Scientist: The target is a cupin domain-containing protein from a Chloroflexota bacterium, and the binder is a nanobody. Both are numbered sequentially along the chain.
Target sequence: MNEGPRRSSWNDLKTESLLGGTVKRRYVYGKNAMVAQIWLTKGAEVAEHVHEAEQITQVFTGALRLIFRTTGQTHDVRACEVIVIPPNVPHAAVALEDTYESDTFSPRRDDWINGTDAYLRTPKR
Starting nanobody, the first template: QVQLQESGGGLVQAGGSLRVSCAASGRDSSSLSIAWFRQAPGKEREFLAAMLRNGSTVYGDSVRGRFTISRDYAKNSVDLQLDGLRPEDTAVYYCAAFRGGSISLDGDYIAYWGQGTQVTVSS

Predicted structure:
């Protein structure tokens, strides 16, 4: 089997441009987990969605507003802060500033891998 | 391609119940996540409830406690039981399909819709 450890460099991974160029991402995944680096321009909006994967979002620079409309909560996550979004919790996001952040998912986001994440590929009209 | 067919709509008096069904067919249709929305005249489509492919359920705030989503594996359908219906629940009810473990709650981004089923609640 060729499933041993696999080292790669972030610099060699494809950066995808999403939502009209307001969001960029690259990611690496194993069997059970995924780590992504994500860049958002100020004002970028990610439409409300829900997924089976638990998400840990770690902001390195800037500020990301997470909006949990079904529970009425809003959390602003800034540099050096982290938030855990449990599985099956709907959320939307707005970049309050140009933002660099990392998302960790478990299980991995098969919709990203298979290209079935259409809501992230087309800008909101 | 996935094909969706809603059924079960109709006319009911306030306080009554209906069950709407979303039957899916086509390639890999048994592994879909299904969401229910509704649209009243002059309003945007509103998220109601979803059944993710792994069986997890999610409910919109306006219908929590009144509507129950379930999957019928024999019919390959996802059903929404509508209880305690009110005149303001009058709308066309739509289902939408997603091939992954992620669902958009914003109807502007949904690619696969059913034809809809009318639910009318009289006062």
């Amino acid at each position: 089997m060729n499933e041993g450890p696999r080292r790669s460099s972030w610099n060699d991974l494809k950066t995808e441009s999403l939502l009209g160029g307001t969001v960029k991402r690259r990611y690496v995944y194993g069997k059970n987990a995924m780590v992504a680096q994500i860049w958002l321009t100020k004002g970028a909006e990610v439409a409300e969605h829900v997924h089976e994967a638990e998400q840990i979002t770690q902001v390195f620079t800037g500020a990301l507003r997470l909006i949990f409309r079904t529970t009425g909560q809003t959390h602003d996550v800034r540099a050096c802060e982290v938030i855990v979004i449990p599985p099956n919790v709907p959320h939307a996001a707005v970049a309050l500033e140009d933002t660099y952040e990392s998302d960790t998912f478990s299980p991995r986001r098969d919709d990203w891998i298979n290209g079935t994440d259409a809501y992230l590929r087309t800008p909101k009209r | 391609q996935v094909q969706l067919q809603e059924s079960g709509g109709g006319l009911v008096q306030a306080g009554g119940s209906l069950r709407v069904s979303c039957a899916a067919s086509g390639r890999d249709s048994s592994s879909l996540s299904i969401a229910w929305f509704r649209q009243a005249p002059g309003k945007e489509r509103e998220f109601l409830a979803a059944m993710l492919r792994n069986g997890s359920t999610v409910y919109g705030d306006s219908v929590r406690g009144r509507f129950t989503i379930s999957r019928d594996y024999a019919k390959n359908s996802v059903d929404l039981q509508l209880d305690g219906l009110r005149p303001e629940d009058t709308a066309v009810y739509y289902c939408a399909a997603f091939r992954g473990g992620s669902i958009s709650l914003d109807g502007d981004y949904i690619a696969y819709w059913g034809q809809g089923t009318q639910v009318t609640v009289s006062s």
The structures are predicted, and every verdict on binding is computed from them rather than measured.

Scientist: Tyrosine 109 is in CDR3. Is the tyrosine 109 to tryptophan variant worth pursuing for binding?

Colleague: No, it is predicted to bind much worse. In the template, Tyr109 packs against the target's Ala47, Tyr119, Thr122, Pro123 and Lys124, and its side chain hydrogen-bonds to the backbone of Lys124. The model can't place Trp109 reliably. Tryptophan's larger ring system may not fit where tyrosine did.

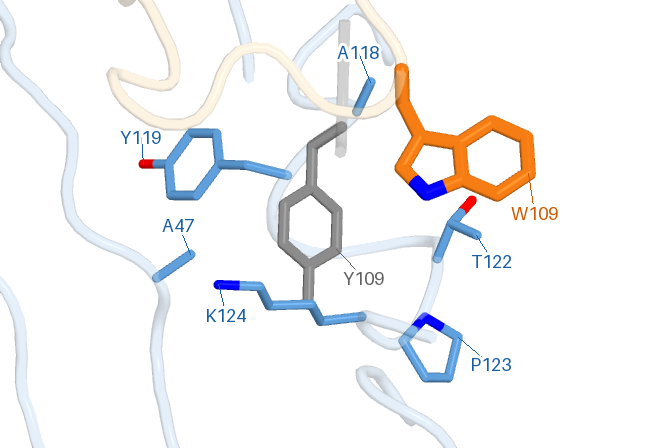
Tyrosine 109 to tryptophan: old side chain gray, new one orange, and target residues Ala47, Ala118, Tyr119, Thr122, Pro123 and Lys124 blue. Dashes in these pictures mark polar contacts in a single prediction; the discussion ignores those that don't recur across predictions.

Scientist: I'm planning to introduce alanine 111 to threonine, also in CDR3. What happens to binding?

Colleague: Predicted binding decreases sharply. Neither Ala111 nor Thr111 has a steady target contact, but others shift. Ser102's side chain swaps its hydrogen bond to the backbone of Val50 for one to Asp111 of the target. Tyr109 leaves Ala47, loses its bond to Lys124 and gains Ala118. Those losses may contribute, though the link to residue 111 is unclear.

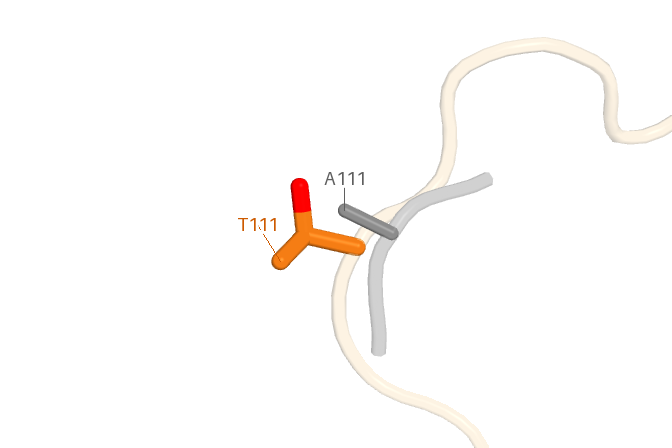
Alanine 111 to threonine, with the old binder laid onto the new pose; no target residue is close enough to be drawn.

Scientist: Would you expect valine 58 to phenylalanine, in CDR2, to destabilise the complex?

Colleague: Yes, the complex is predicted to be far less stable. Val58 packs on the target's Val50 and Pro90, a small apolar patch. Phe58 is apolar too, but its position is uncertain in the model. Its extra bulk is the likely problem.

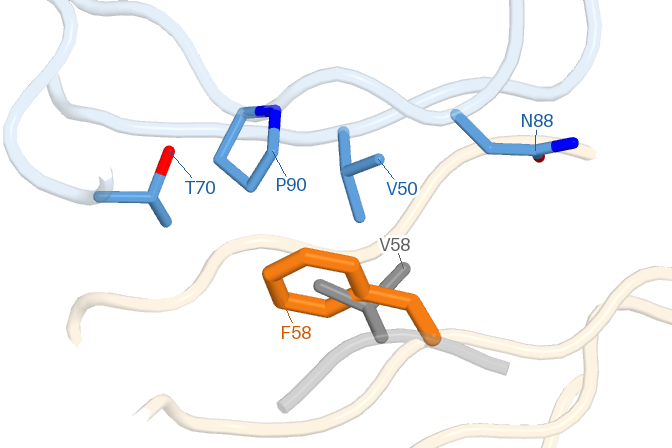
Valine 58 to phenylalanine, with target residues Val50, Thr70, Asn88 and Pro90.

Scientist: Does leucine 105 to proline, in CDR3, give the target a stronger partner than the template?

Colleague: No, a much weaker one by prediction. Leu105 packs on the target's Glu48, His49, Val50 and Pro90, and pairs with Glu48 backbone to backbone. Pro105 has no dependable placement. Proline is a poor backbone hydrogen-bonder, which may cost that pairing.

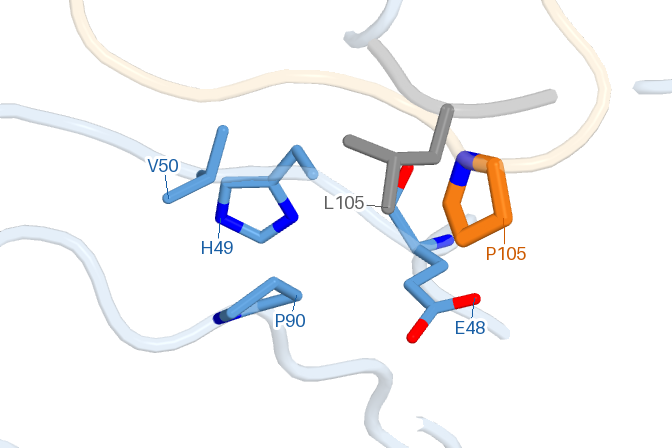
Leucine 105 to proline, laid onto the earlier design's pose, with target residues Glu48, His49, Val50 and Pro90.

Scientist: Then the same leucine, changed differently: is the leucine 105 to arginine version a better binder than the template?

Colleague: No, it's expected to be a much poorer binder. The template still has Leu105 in the contacts just described, and the model is unsure where Arg105 goes. A charged side chain probably sits badly against apolar Val50 and Pro90.

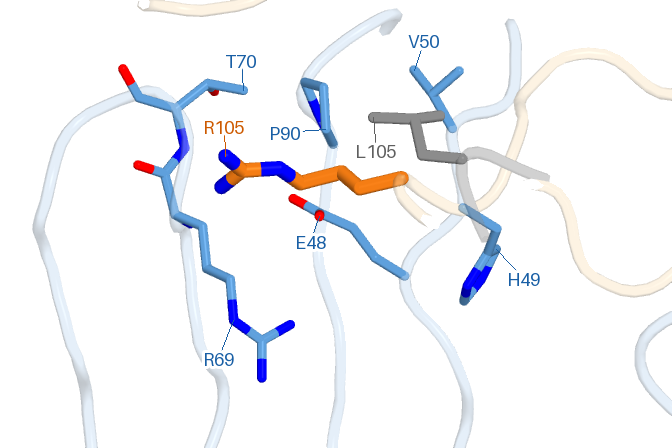
Leucine 105 to arginine, laid onto the earlier design's pose, with target residues Glu48, His49, Val50, Arg69, Thr70 and Pro90.

Scientist: Is glycine 107 to alanine, in CDR3, harmful or helpful?

Colleague: Helpful, according to the predictions, so this variant becomes the template. Residue 107 has no steady target contact before or after. Elsewhere, the backbone of Arg99 gains a hydrogen bond to Thr116, and Ser102 gains one to Asp111. Alanine is less flexible than glycine, which may steady the loop.

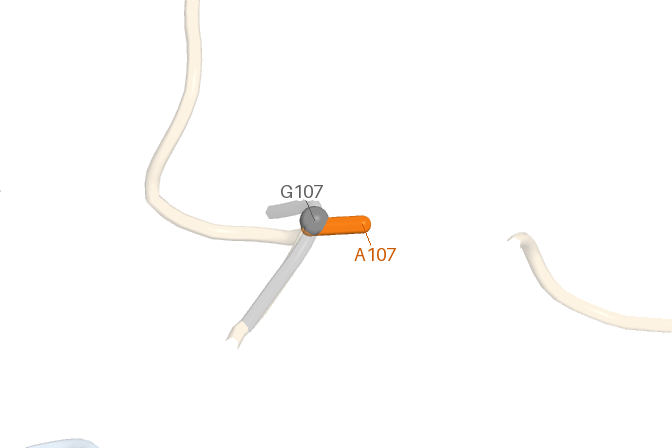
Glycine 107 to alanine; no target residue is close enough to be drawn.

Scientist: On that Ala107 template, is the double variant, aspartate 108 to alanine with tyrosine 109 to serine, worth pursuing for binding?

Colleague: Not for binding; it's predicted to be about unchanged, and the template stays. Asp108 only grazes Lys124 and Arg125, and Ala108 touches nothing steadily. Tyr109's broad packing and its bond to Lys124 shrink to slight contact between Ser109 and the target's Ala118 and Tyr119. Contacts alone don't explain why so much can go at so little predicted cost.

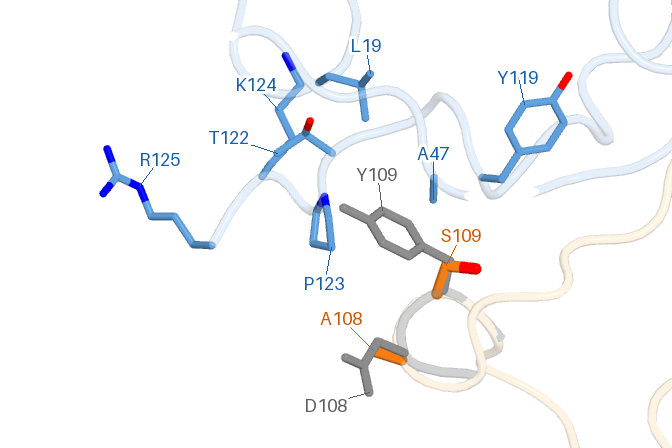
Aspartate 108 to alanine and tyrosine 109 to serine, with target residues Leu19, Ala47, Tyr119, Thr122, Pro123, Lys124 and Arg125.

Scientist: I'm planning to introduce alanine 111 to threonine again, now beside Ala107. What happens to binding?

Colleague: Predicted binding increases this time, and the variant becomes the template. Residue 111 still has no steady target contact, and no other contact changes to explain the gain. The same replacement did badly beside Gly107, so its effect seems to depend on the surrounding sequence.

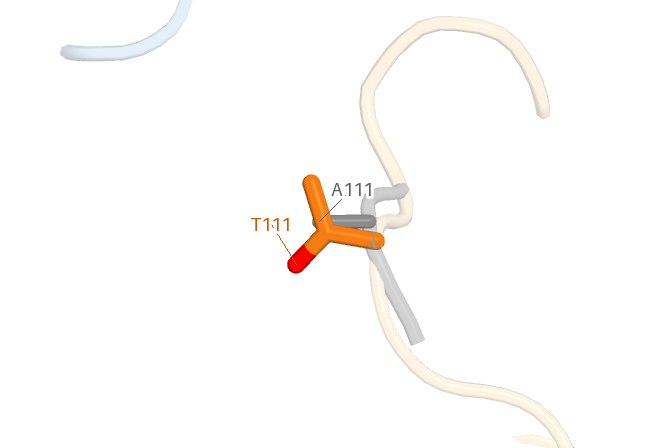
Alanine 111 to threonine on the Ala107 template; no target residue is close enough to be drawn.

Scientist: Would you expect aspartate 108 to tryptophan to destabilise the complex?

Colleague: No, predicted stability stays about the same, so the template is kept. Asp108 packs on Lys124, whereas Trp108 packs on Arg125. Asp106 gains a salt bridge with Arg125, and Ser102 gains a hydrogen bond to the backbone of Val50. Losing aspartate's negative charge beside two basic residues may offset those gains.

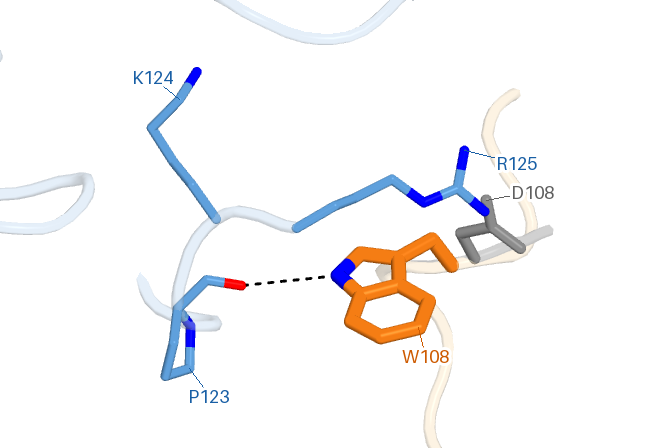
Aspartate 108 to tryptophan, with target residues Pro123, Lys124 and Arg125.

Scientist: Does arginine 53 to tyrosine, in CDR2, give a stronger partner than the template?

Colleague: No, a much weaker one is predicted. Arg53 forms salt bridges with the target's Glu52 and Asp110; Tyr53 makes only slight contact with Asp110. Asn54 gains a hydrogen bond to Glu52, but that doesn't rescue the variant. Tyrosine is uncharged, so it can't replace arginine's pairing with two acids.

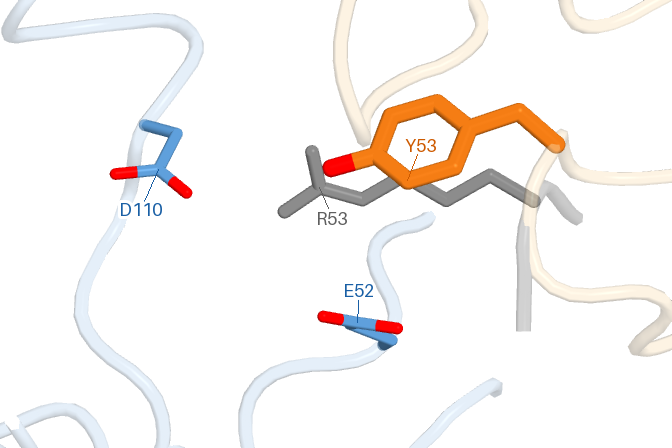
Arginine 53 to tyrosine, with target residues Glu52 and Asp110.

Scientist: Is the version with both leucine 105 to arginine and aspartate 106 to threonine a better binder than the template?

Colleague: No, a far poorer one by prediction. Leu105 has its usual apolar packing and backbone pairing, and Asp106 packs on Ala47. Neither new side chain is placed with confidence. Arg105 alone did badly in the starting design, so it may be enough to account for this; Thr106's share is unknown.

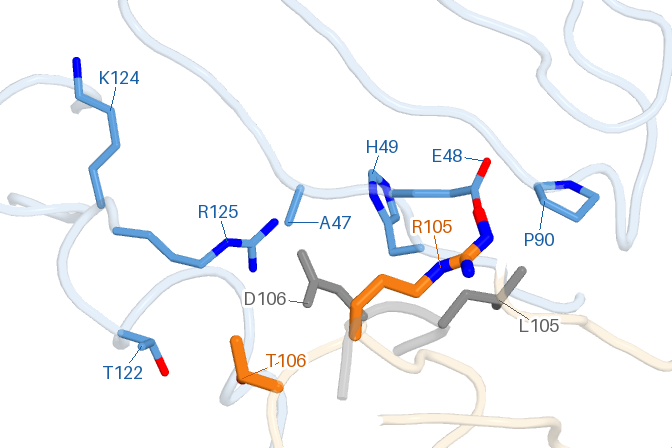
Leucine 105 to arginine and aspartate 106 to threonine, with target residues Ala47, Glu48, His49, Pro90, Thr122, Lys124 and Arg125.

Scientist: Is asparagine 54 to lysine, paired with tyrosine 109 to methionine, harmful or helpful?

Colleague: Harmful, by prediction, though less drastically than the last one. Asn54 hardly meets Glu52; Lys54 packs on it and hydrogen-bonds to it through its backbone. Met109 keeps Ala47 and Tyr119, gains Pro123, and loses Thr122 and Lys124. Meanwhile Arg53 loses its salt bridge with Glu52, and Gly101 its backbone pairing there. Lys54 may compete for Glu52's charge, but the two replacements can't be separated.

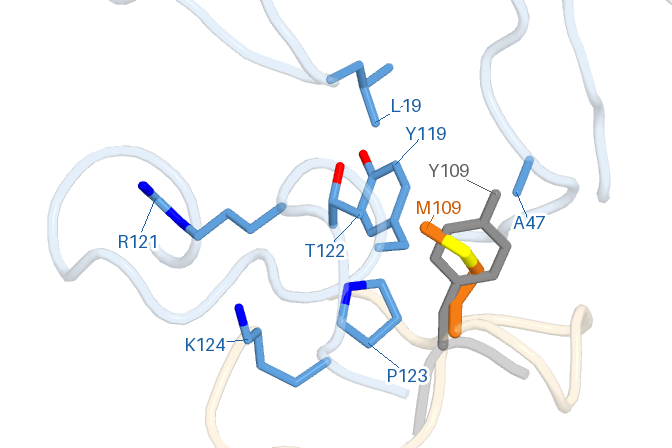
The tyrosine 109 to methionine part of the double variant, with target residues Leu19, Ala47, Tyr119, Arg121, Thr122, Pro123 and Lys124.

Scientist: Is the isoleucine 103 to leucine variant, in CDR3, worth pursuing for binding?

Colleague: Not for binding; the prediction is roughly level. Ile103 pairs with Val50 backbone to backbone. Leu103 keeps that and also packs on Val50. The two side chains are similar in size and both apolar, which probably explains the small effect.

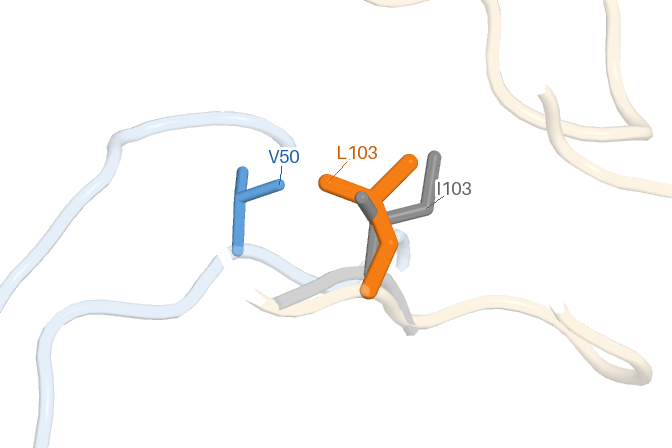
Isoleucine 103 to leucine, with target residue Val50.

Scientist: I'm planning to introduce leucine 105 to phenylalanine. What happens to binding?

Colleague: Predicted binding drops sharply. Yet Phe105 keeps every listed contact of Leu105: the backbone pairing with Glu48 and the packing on Glu48, His49, Val50 and Pro90. The contacts don't show the cause; phenylalanine's bulk may strain the fit.

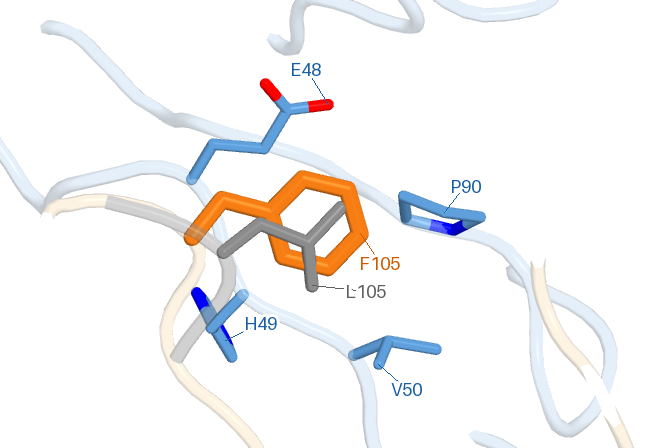
Leucine 105 to phenylalanine, with target residues Glu48, His49, Val50 and Pro90.

Scientist: Would you expect phenylalanine 98 to glutamate with serine 102 to tyrosine, both in CDR3, to destabilise the complex?

Colleague: No, the complex is predicted to be more stable, and this variant becomes the template. Phe98 has no steady contact, and Glu98 just reaches Thr116 and Ala118. Ser102 packs on His51 and hydrogen-bonds to Asp111. Tyr102 packs on His51, Asp111, Thr116, Asp117 and Tyr119, and its side chain bonds to the backbone of Thr116 and Ala118. Tyrosine's larger, polar-tipped ring plausibly helps, but the pair was only tried together.

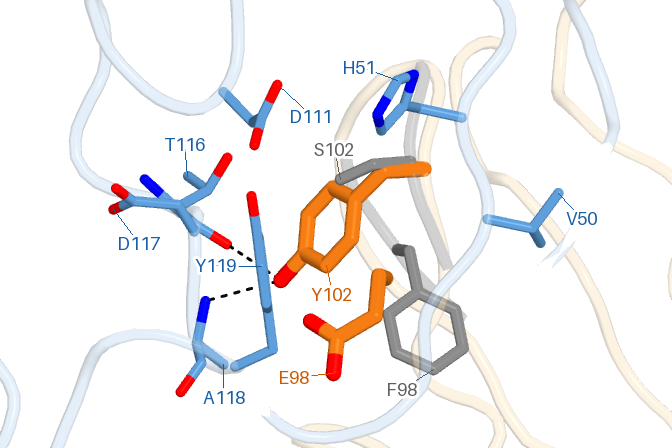
Serine 102 to tyrosine and phenylalanine 98 to glutamate, with target residues Val50, His51, Asp111, Thr116, Asp117, Ala118 and Tyr119.

Scientist: Which design is best overall, then?

Colleague: That last one, carrying Glu98, Tyr102, Ala107 and Thr111. It is predicted to bind far better than the starting nanobody.
Final sequence: QVQLQESGGGLVQAGGSLRVSCAASGRDSSSLSIAWFRQAPGKEREFLAAMLRNGSTVYGDSVRGRFTISRDYAKNSVDLQLDGLRPEDTAVYYCAAERGGYISLDADYITYWGQGTQVTVSS

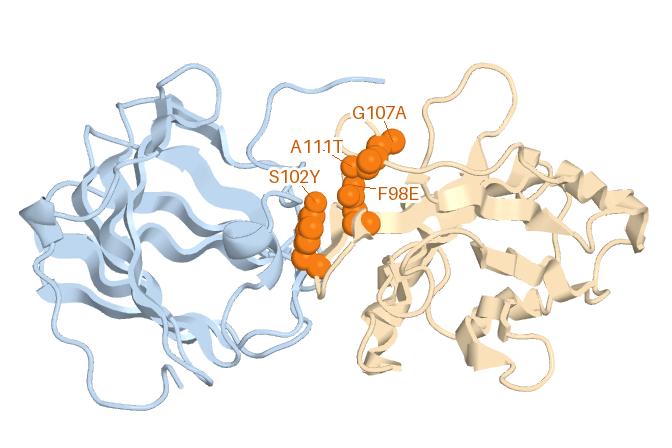
The whole final complex, target pale blue and binder pale orange, with the side chains that differ from the start as orange spheres.

Scientist: So what does this target want from a binder?

Colleague: The predictions favor arginine at 53, facing the acids Glu52 and Asp110. They favor compact apolar side chains against Val50 and Pro90: valine at 58 and leucine at 105, where proline, arginine and phenylalanine all fare much worse. Position 103 accepts isoleucine or leucine.

Tyrosine at 102 covers the stretch from His51 to Tyr119 well, though its credit is shared with Glu98. Position 109 follows no simple rule: tryptophan looks poor, serine is tolerated alongside Ala108, and methionine was only seen with Lys54 in a weaker variant. Alanine at 107 helps without touching the target, and threonine at 111 helps only once that alanine is there.

What to avoid is extra bulk at 58 or 105, charge at 105, and losing the charge at 53.